Designing a minibinder for a DUF1653 protein

The target is a DUF1653 domain-containing protein from Candidatus Moranbacteria.

Target sequence: MLAGRQYFHYKHPELCYTVVDSVVIEETDGVWVLYRVDNESLKGIVFLRLIESFFNEVVITGKKMKRFSLAEI

Starting binder sequence: SDERIREKYLKSRERLMKQVREQSKEGDESEDGFKQYEEIIQFFMAAFKNFRDVTVDKDGNVVFNGRFEPVYIVSDDDDKEDEILKKFLQ

This is the structural model for those sequences.
């Protein structure tokens, strides 16, 4: 149920990322997130990342923050 | 149908491993990288008929190619994702 949700990446707060789909691989219980950037120069690029990596935190200058922050109001 | 999907996967795997070896002058960390993605590659080749092959580009990125946009595997690597974005934002 992640499809269509929009996020901001901590390295690129000016770019909006849209989740396209998620995929479950039953053999490994792995969940992968398929997402793209809503930018005309990047419209031909889609990324694939493990769901744990998508939703975990990073440490920047000693502060914890979300790798991807939900764009919803 | 399962045998055709498995054959398609094995053929793509062999071609990709050759490309990785030819691009890597030093060894087989590239082969370990391909092995860590083997399950997701097998899944995508079997589940999505729109992907035709998997390649490794000049920068070492594993890319699914097909009728639609190429899909880049970044795994847990924000620097790789940033490098890909920078190429296209220029």
């Amino acid at each position: 149920m992640l499809a269509g949700r929009q996020y901001f990446h901590y390295k690129h707060p000016e770019l909006c990322y849209t989740v396209v789909d998620s995929v479950v691989i039953e053999e490994t219980d792995g969940v992968w997130v398929l997402y793209r950037v809503d930018n005309e120069s990047l419209k031909g690029i889609v990324f694939l990342r493990l769901i744990e990596s998508f939703f975990n935190e990073v440490v920047i200058t000693g502060k914890k923050m979300k790798r991807f922050s939900l764009a919803e109001i | 149908s399962d045998e055709r999907i498995r054959e398609k996967y094995l053929k793509s795997r062999e071609r990709l491993m050759k490309q990785v070896r030819e691009q890597s002058k030093e060894g087989d960390e590239s082969e370990d990288g391909f092995k860590q993605y083997e399950e997701i590659i097998q899944f995508f080749m079997a589940a999505f008929k729109n992907f035709r092959d998997v390649t490794v580009d000049k920068d070492g990125n594993v890319v699914f190619n097909g009728r639609f946009e190429p899909v880049y595997i970044v795994s847990d690597d924000d620097d790789k994702e940033d490098e890909i974005l920078k190429k296209f934002l220029q």

Every structure and every change in binding described here is computed, not measured.

Round 1. Problem: Should swapping D to E at position 76 and E to R at position 81 weaken predicted binding relative to the starting binder? Solution: Yes, it is predicted to be weaker. The swaps lengthen an acidic loop residue and reverse a charge in the binder's third helix. Neither design has a reliable placement on the target, so contacts cannot explain the drop. The starting binder remains the incumbent, the best design so far.

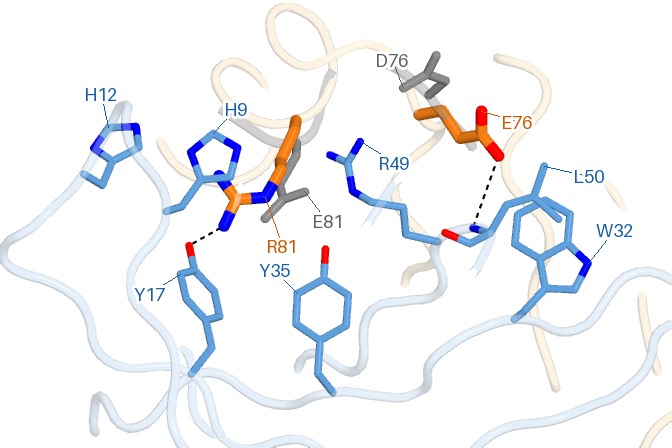
D to E at 76 and E to R at 81 with target H9, H12, W32, Y35 and R49 (old side chains gray, new ones orange, target residues blue). The close-ups each come from a single predicted structure, whose polar contacts are dashed; the text follows the consensus of the predictions, so the two can differ.

Round 2. Problem: Does E to R at position 81 alone help, hurt or leave predicted binding unchanged? Solution: It hurts. The charge reversal is enough to lower the prediction, though the binder's placement is still too uncertain to say why. The swap is dropped.

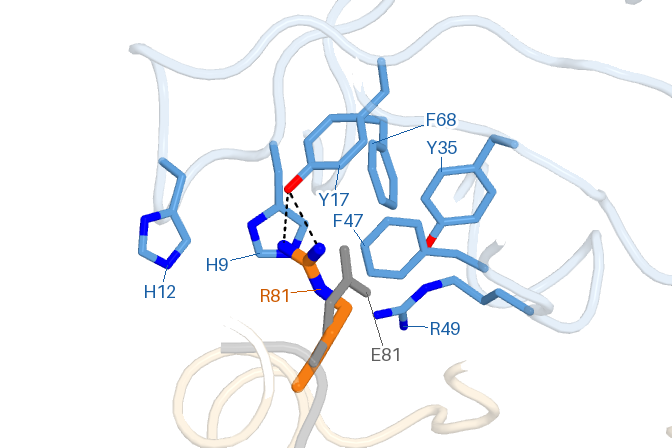
E to R at 81 with target H9, Y35, F47 and R49.

Round 3. Problem: With F to Y at position 43 and D to H at position 76, where does predicted binding stand? Solution: About level with the incumbent. A ring in the binder's second helix gains a hydroxyl and the loop loses an acid, but there is still no trustworthy complex to interpret. Neither swap is kept.

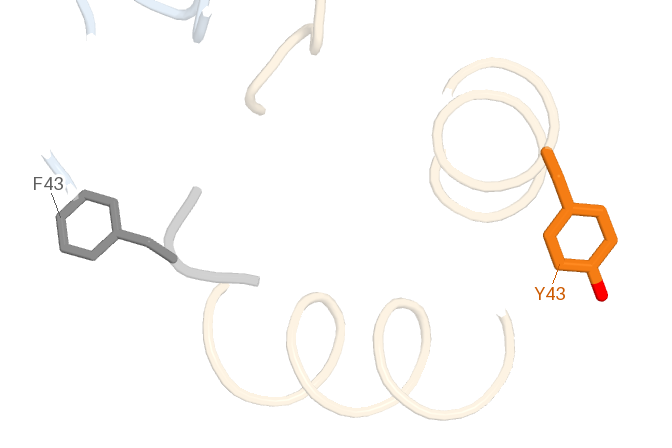
F to Y at 43 in superimposed binders, with no target residue close enough to draw.

Round 4. Problem: With N to T at position 50, is the binder expected to hold the target more firmly? Solution: Yes, more firmly, and the model now places it with confidence. Yet binder T50, in a loop, only grazes target D21. The branched side chain may help by shaping that loop, since so light a contact explains little. This design becomes the incumbent.

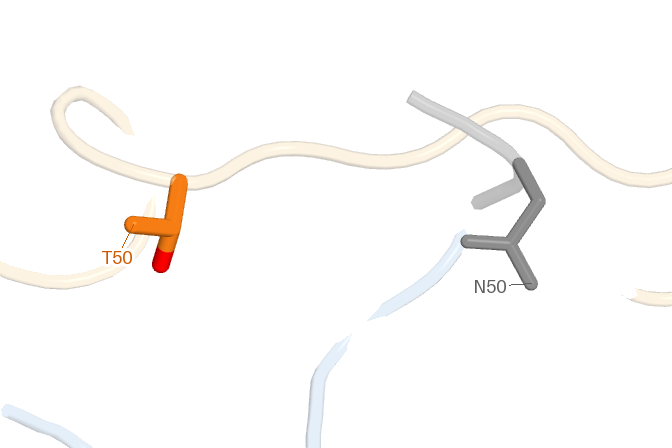
N to T at 50 in superimposed binders, with no target residue close enough to draw.

Round 5. Problem: Does R to S at position 15 raise predicted binding? Solution: It doesn't; the prediction is about flat. From the first helix, binder R15 forms salt bridges with target D29 and E52 and a hydrogen bond to the D29 backbone. Serine makes no lasting contact. Other contacts shift, including a new hydrogen bond from binder S12 to target E52, and may compensate. The incumbent keeps R15.

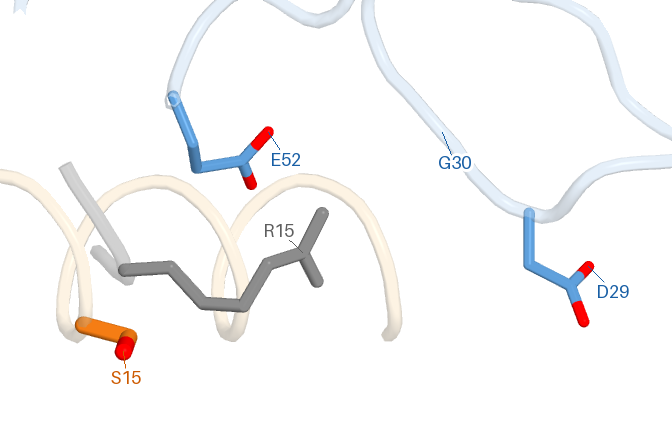
R to S at 15 with target D29, G30 and E52.

Round 6. Problem: Should S to G at position 12 with F to Y at position 43 weaken predicted binding? Solution: Yes, it falls below the incumbent, and the placement becomes uncertain. Binder S12 rests against target V31, while binder F43 sits among target L2, S22, V33, I51 and F55. Glycine may loosen the first helix, or a hydroxyl may suit that mostly greasy pocket poorly. This round cannot separate the two, and both swaps are dropped.

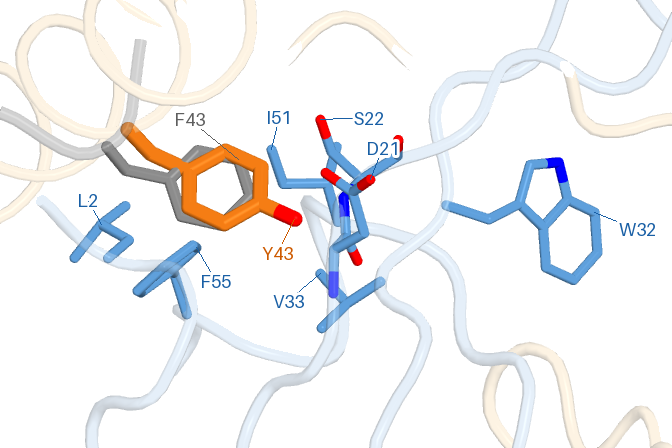
F to Y at 43 with target L2, S22, V33, I51 and F55.

Round 7. Problem: How do E to Y at position 39 and D to Q at position 82 rate for predicted binding: helpful, harmful or neutral? Solution: Harmful, and the complex is no longer modelled reliably. In the second helix, binder E39 hydrogen-bonds to target Y7 and lies against Y7, F55 and L70. In the third, binder D82 hydrogen-bonds to target H12. Both acids may be well matched to these partners, but either swap could cause the loss. The incumbent stays.

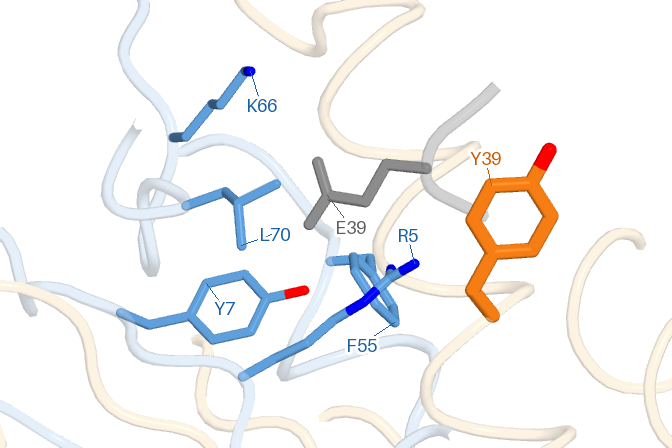
E to Y at 39 in superimposed binders, with target R5, Y7, F55, K66 and L70.

Round 8. Problem: Where does R to F at position 52 leave predicted binding? Solution: Behind the incumbent, with no dependable placement. In the first strand, binder R52 forms a salt bridge with target D21 and pairs backbone to backbone with target V24. Phenylalanine offers the acid no partner, which probably removes an anchor for this strand. R52 stays.

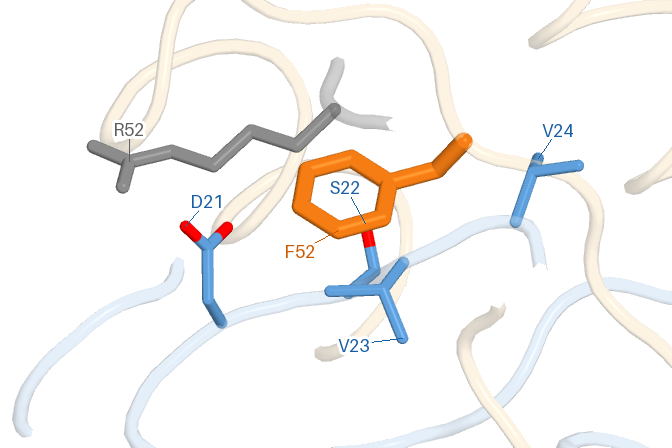
R to F at 52 in superimposed binders, with target D21, S22, V23 and V24.

Round 9. Problem: Would P to E at position 70 and E to N at position 81 give a firmer predicted hold? Solution: Yes, a firmer one. In the second strand, binder P70 makes a backbone hydrogen bond with target V46. E70 keeps it, adds one with target G44 and lies against I45, plausibly because glutamate has the backbone NH that proline lacks.

Binder E81 has a salt bridge with target R49, a hydrogen bond to Y35 and packing with Y35 and F47, whereas N81 merely brushes R49. Nearby, binder D76 gains hydrogen bonds to target N56 and R67. Better strand pairing is a likely explanation, but neither swap is tested alone. Both enter the incumbent.

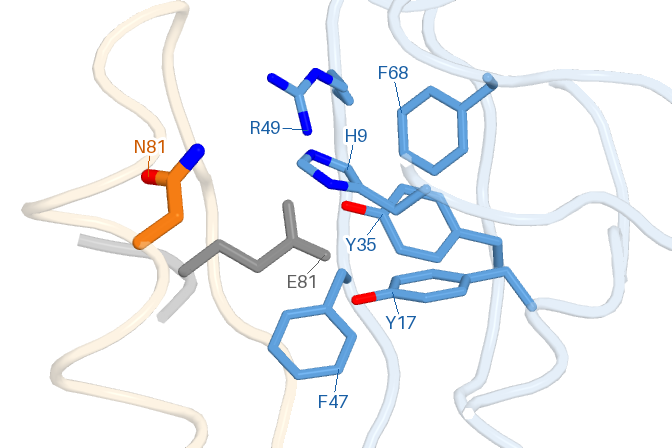
E to N at 81 with target H9, Y35, F47 and R49.

Round 10. Problem: Do E to K at position 69 and F to Y at position 88 raise predicted binding? Solution: They do. Binder K69, in the loop before the second strand, retains the backbone bond and packing with target G44 and also reaches I45. In the third helix, binder Y88 covers target S41, L42 and I45 as phenylalanine does, but loses a backbone hydrogen bond to S41. Contacts also shift in the first two helices, so the source of the gain is unclear. Both swaps are carried forward.

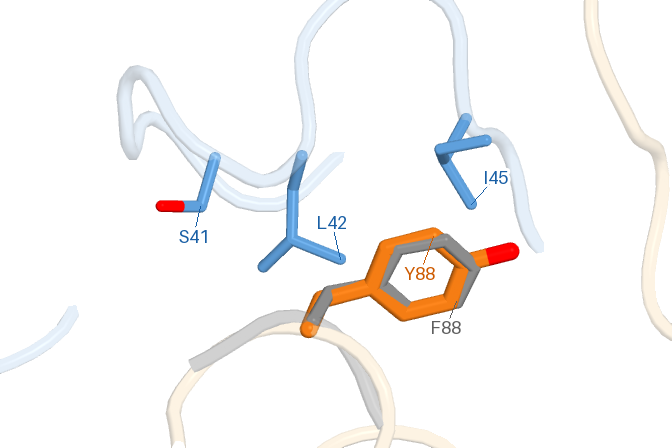
F to Y at 88 with target S41, L42 and I45.

Round 11. Problem: Should F to Y at position 68 make predicted binding worse? Solution: No, it stays about the same. Either ring in this binder loop rests on target L34 and V46. The hydroxyl adds no contact, suggesting that the ring does the work. The incumbent keeps F68.

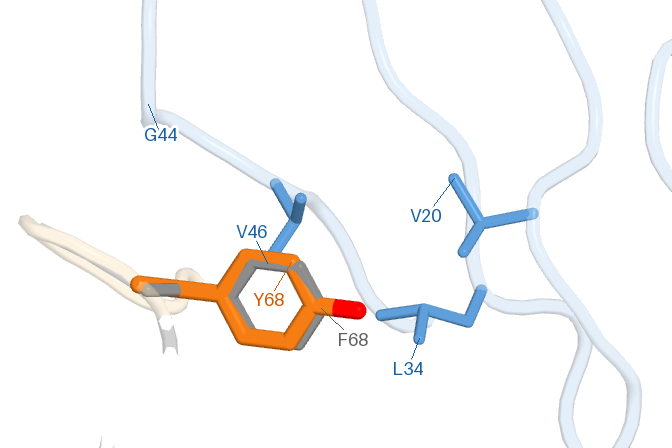
F to Y at 68 with target V20, L34, G44 and V46.

Round 12. Problem: Is D to Q at position 53 predicted to help, hurt or be neutral? Solution: It helps. Binder D53, in the first strand, has no stable contact, whereas Q53 lies against target V24 and E26. A longer, uncharged side chain can plausibly reach the valine without repelling the glutamate. Binder K8 and Y9 also pick up packing with target V24 and V31, respectively. Q53 joins the incumbent.

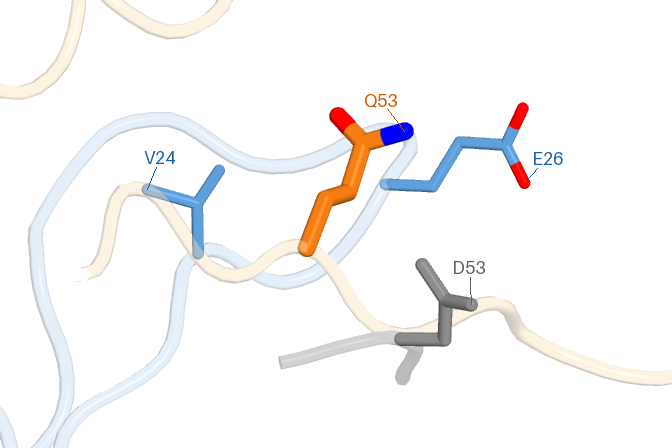
D to Q at 53 in superimposed binders, with target V24 and E26.

Round 13. Problem: How does F to I at position 51 compare in predicted binding? Solution: It comes out ahead of the incumbent. Neither side chain at this binder loop position keeps contact with the target. Elsewhere, binder E39 gains a salt bridge with target K66, and binder E70 settles against target I45. The effect appears indirect, perhaps through the binder's own packing. I51 is carried forward.

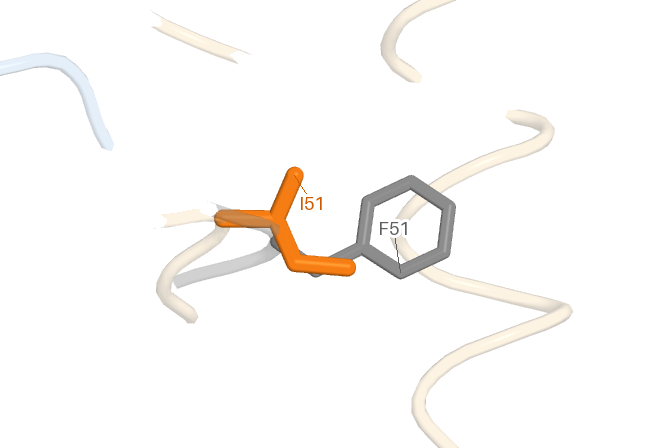
F to I at 51, with no target residue close enough to draw.

Round 14. Problem: With K to R at position 69, is the binder expected to hold on more firmly? Solution: No, about as firmly as before. Both long, basic side chains touch target G44 and I45, and the backbone bond to G44 persists. Arginine finds no new partner, and the incumbent keeps K69.

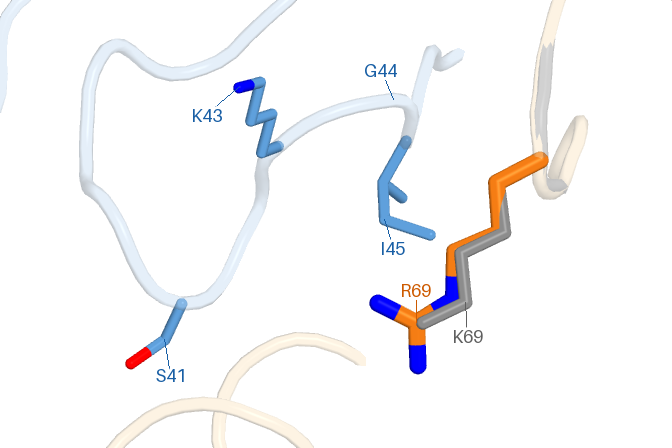
K to R at 69 with target S41, K43, G44 and I45.

Round 15. Problem: Do D to Y at position 76 and L to I at position 89 raise predicted binding? Solution: They don't; they lower it sharply. Binder D76 hydrogen-bonds to target S53 and holds R67 through a salt bridge and a backbone hydrogen bond. Y76 gives these up and leans on target W32. In the third helix, binder I89 retains leucine's contacts with target N39 and L42 and adds L15. Losing the aspartate's polar network is the likelier cause, though the swaps are not separated. Both are dropped.

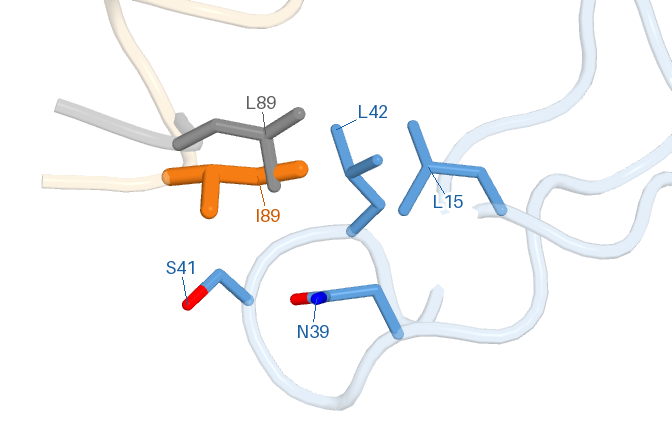
L to I at 89 with target L15, N39, S41 and L42.

Round 16. Problem: Should Y to W at position 88 weaken predicted binding? Solution: No, it is about equal to the incumbent. Binder W88 still covers target L42 and I45 but no longer touches S41. This patch seems to accept a larger ring without rewarding it. Y88 stays.

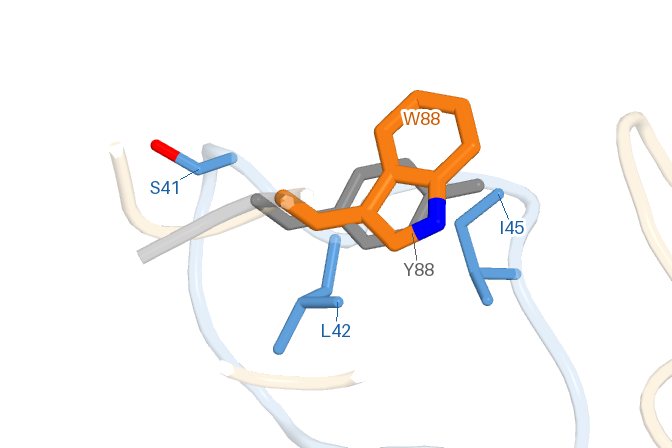
Y to W at 88 with target S41, L42 and I45.

Round 17. Problem: Does R to Y at position 52 help, hurt or leave predicted binding unchanged? Solution: It hurts greatly. Binder Y52 still touches target V23 and hydrogen-bonds to D21, but arginine's salt bridge to D21 and backbone pairing with V24 disappear. Binder Y9 also loses its hydrogen bonds to target S22. Together with round 8, this suggests that a neutral ring cannot replace the flexible, positive side chain. The incumbent stands.

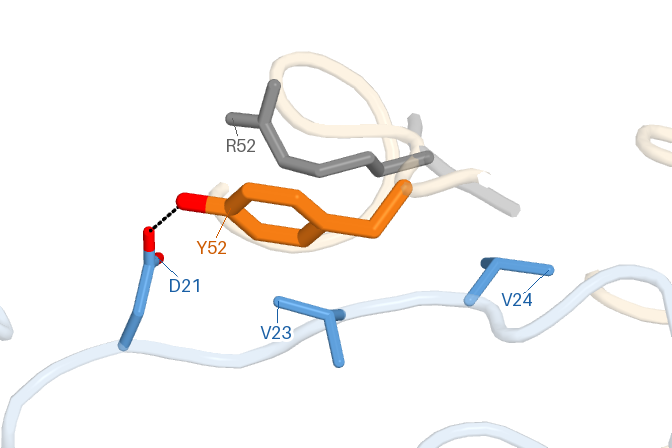
R to Y at 52 in superimposed binders, with target D21, V23 and V24.

The best design is the incumbent from round 13, which has a confidently modelled interface and is predicted to bind far better than the start. It carries N to T at 50, F to I at 51, D to Q at 53, E to K at 69, P to E at 70, E to N at 81 and F to Y at 88.

Final binder sequence: SDERIREKYLKSRERLMKQVREQSKEGDESEDGFKQYEEIIQFFMAAFKTIRQVTVDKDGNVVFNGRFKEVYIVSDDDDKNDEILKKYLQ

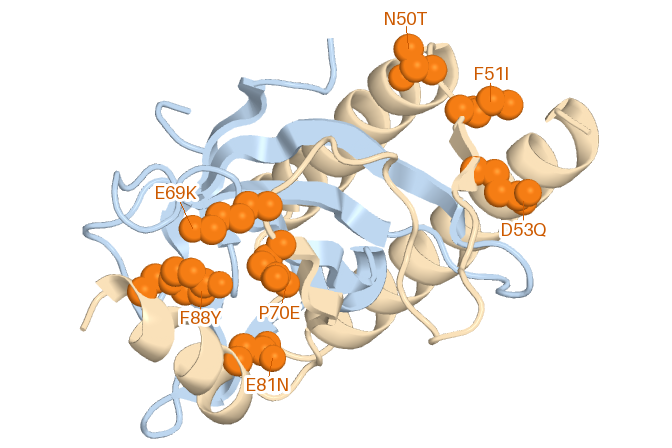
The final complex, with the target pale blue, the binder pale orange and side chains that differ from the start as orange spheres.

The predictions favor a binder that pairs backbones with the target in two places: binder 52 and 54 with target V24 and E26, and binder 69 to 74 with target G44, V46 and L48. Along these stretches they favor arginine at 52 facing target D21, neutral glutamine at 53 beside target E26, and, less certainly, a residue with a backbone NH at 70. Threonine at 50 and isoleucine at 51 are favored too, despite little or no contact.

Hydrophobic side chains fill out the modelled interface. Binder L16, I40 and F43 share the patch around target I51 and F55, an aromatic ring at 68 covers target L34 and V46, and another at 88 covers target L42 and I45. Binder acids meet polar partners: E39 with target Y7 and K66, D76 with R67, and D82 with K11 and H12. The evidence for keeping these acids and F43 comes only from paired swaps.

The predictions argue most clearly against phenylalanine or tyrosine at binder position 52. They also advise caution with glycine at 12, tyrosine at 39, 43 or 76, and glutamine at 82, each part of a losing pair, and with arginine at 81, tested only before a reliable placement emerges. Extra bulk at 68, 69 or 88 brings no predicted gain.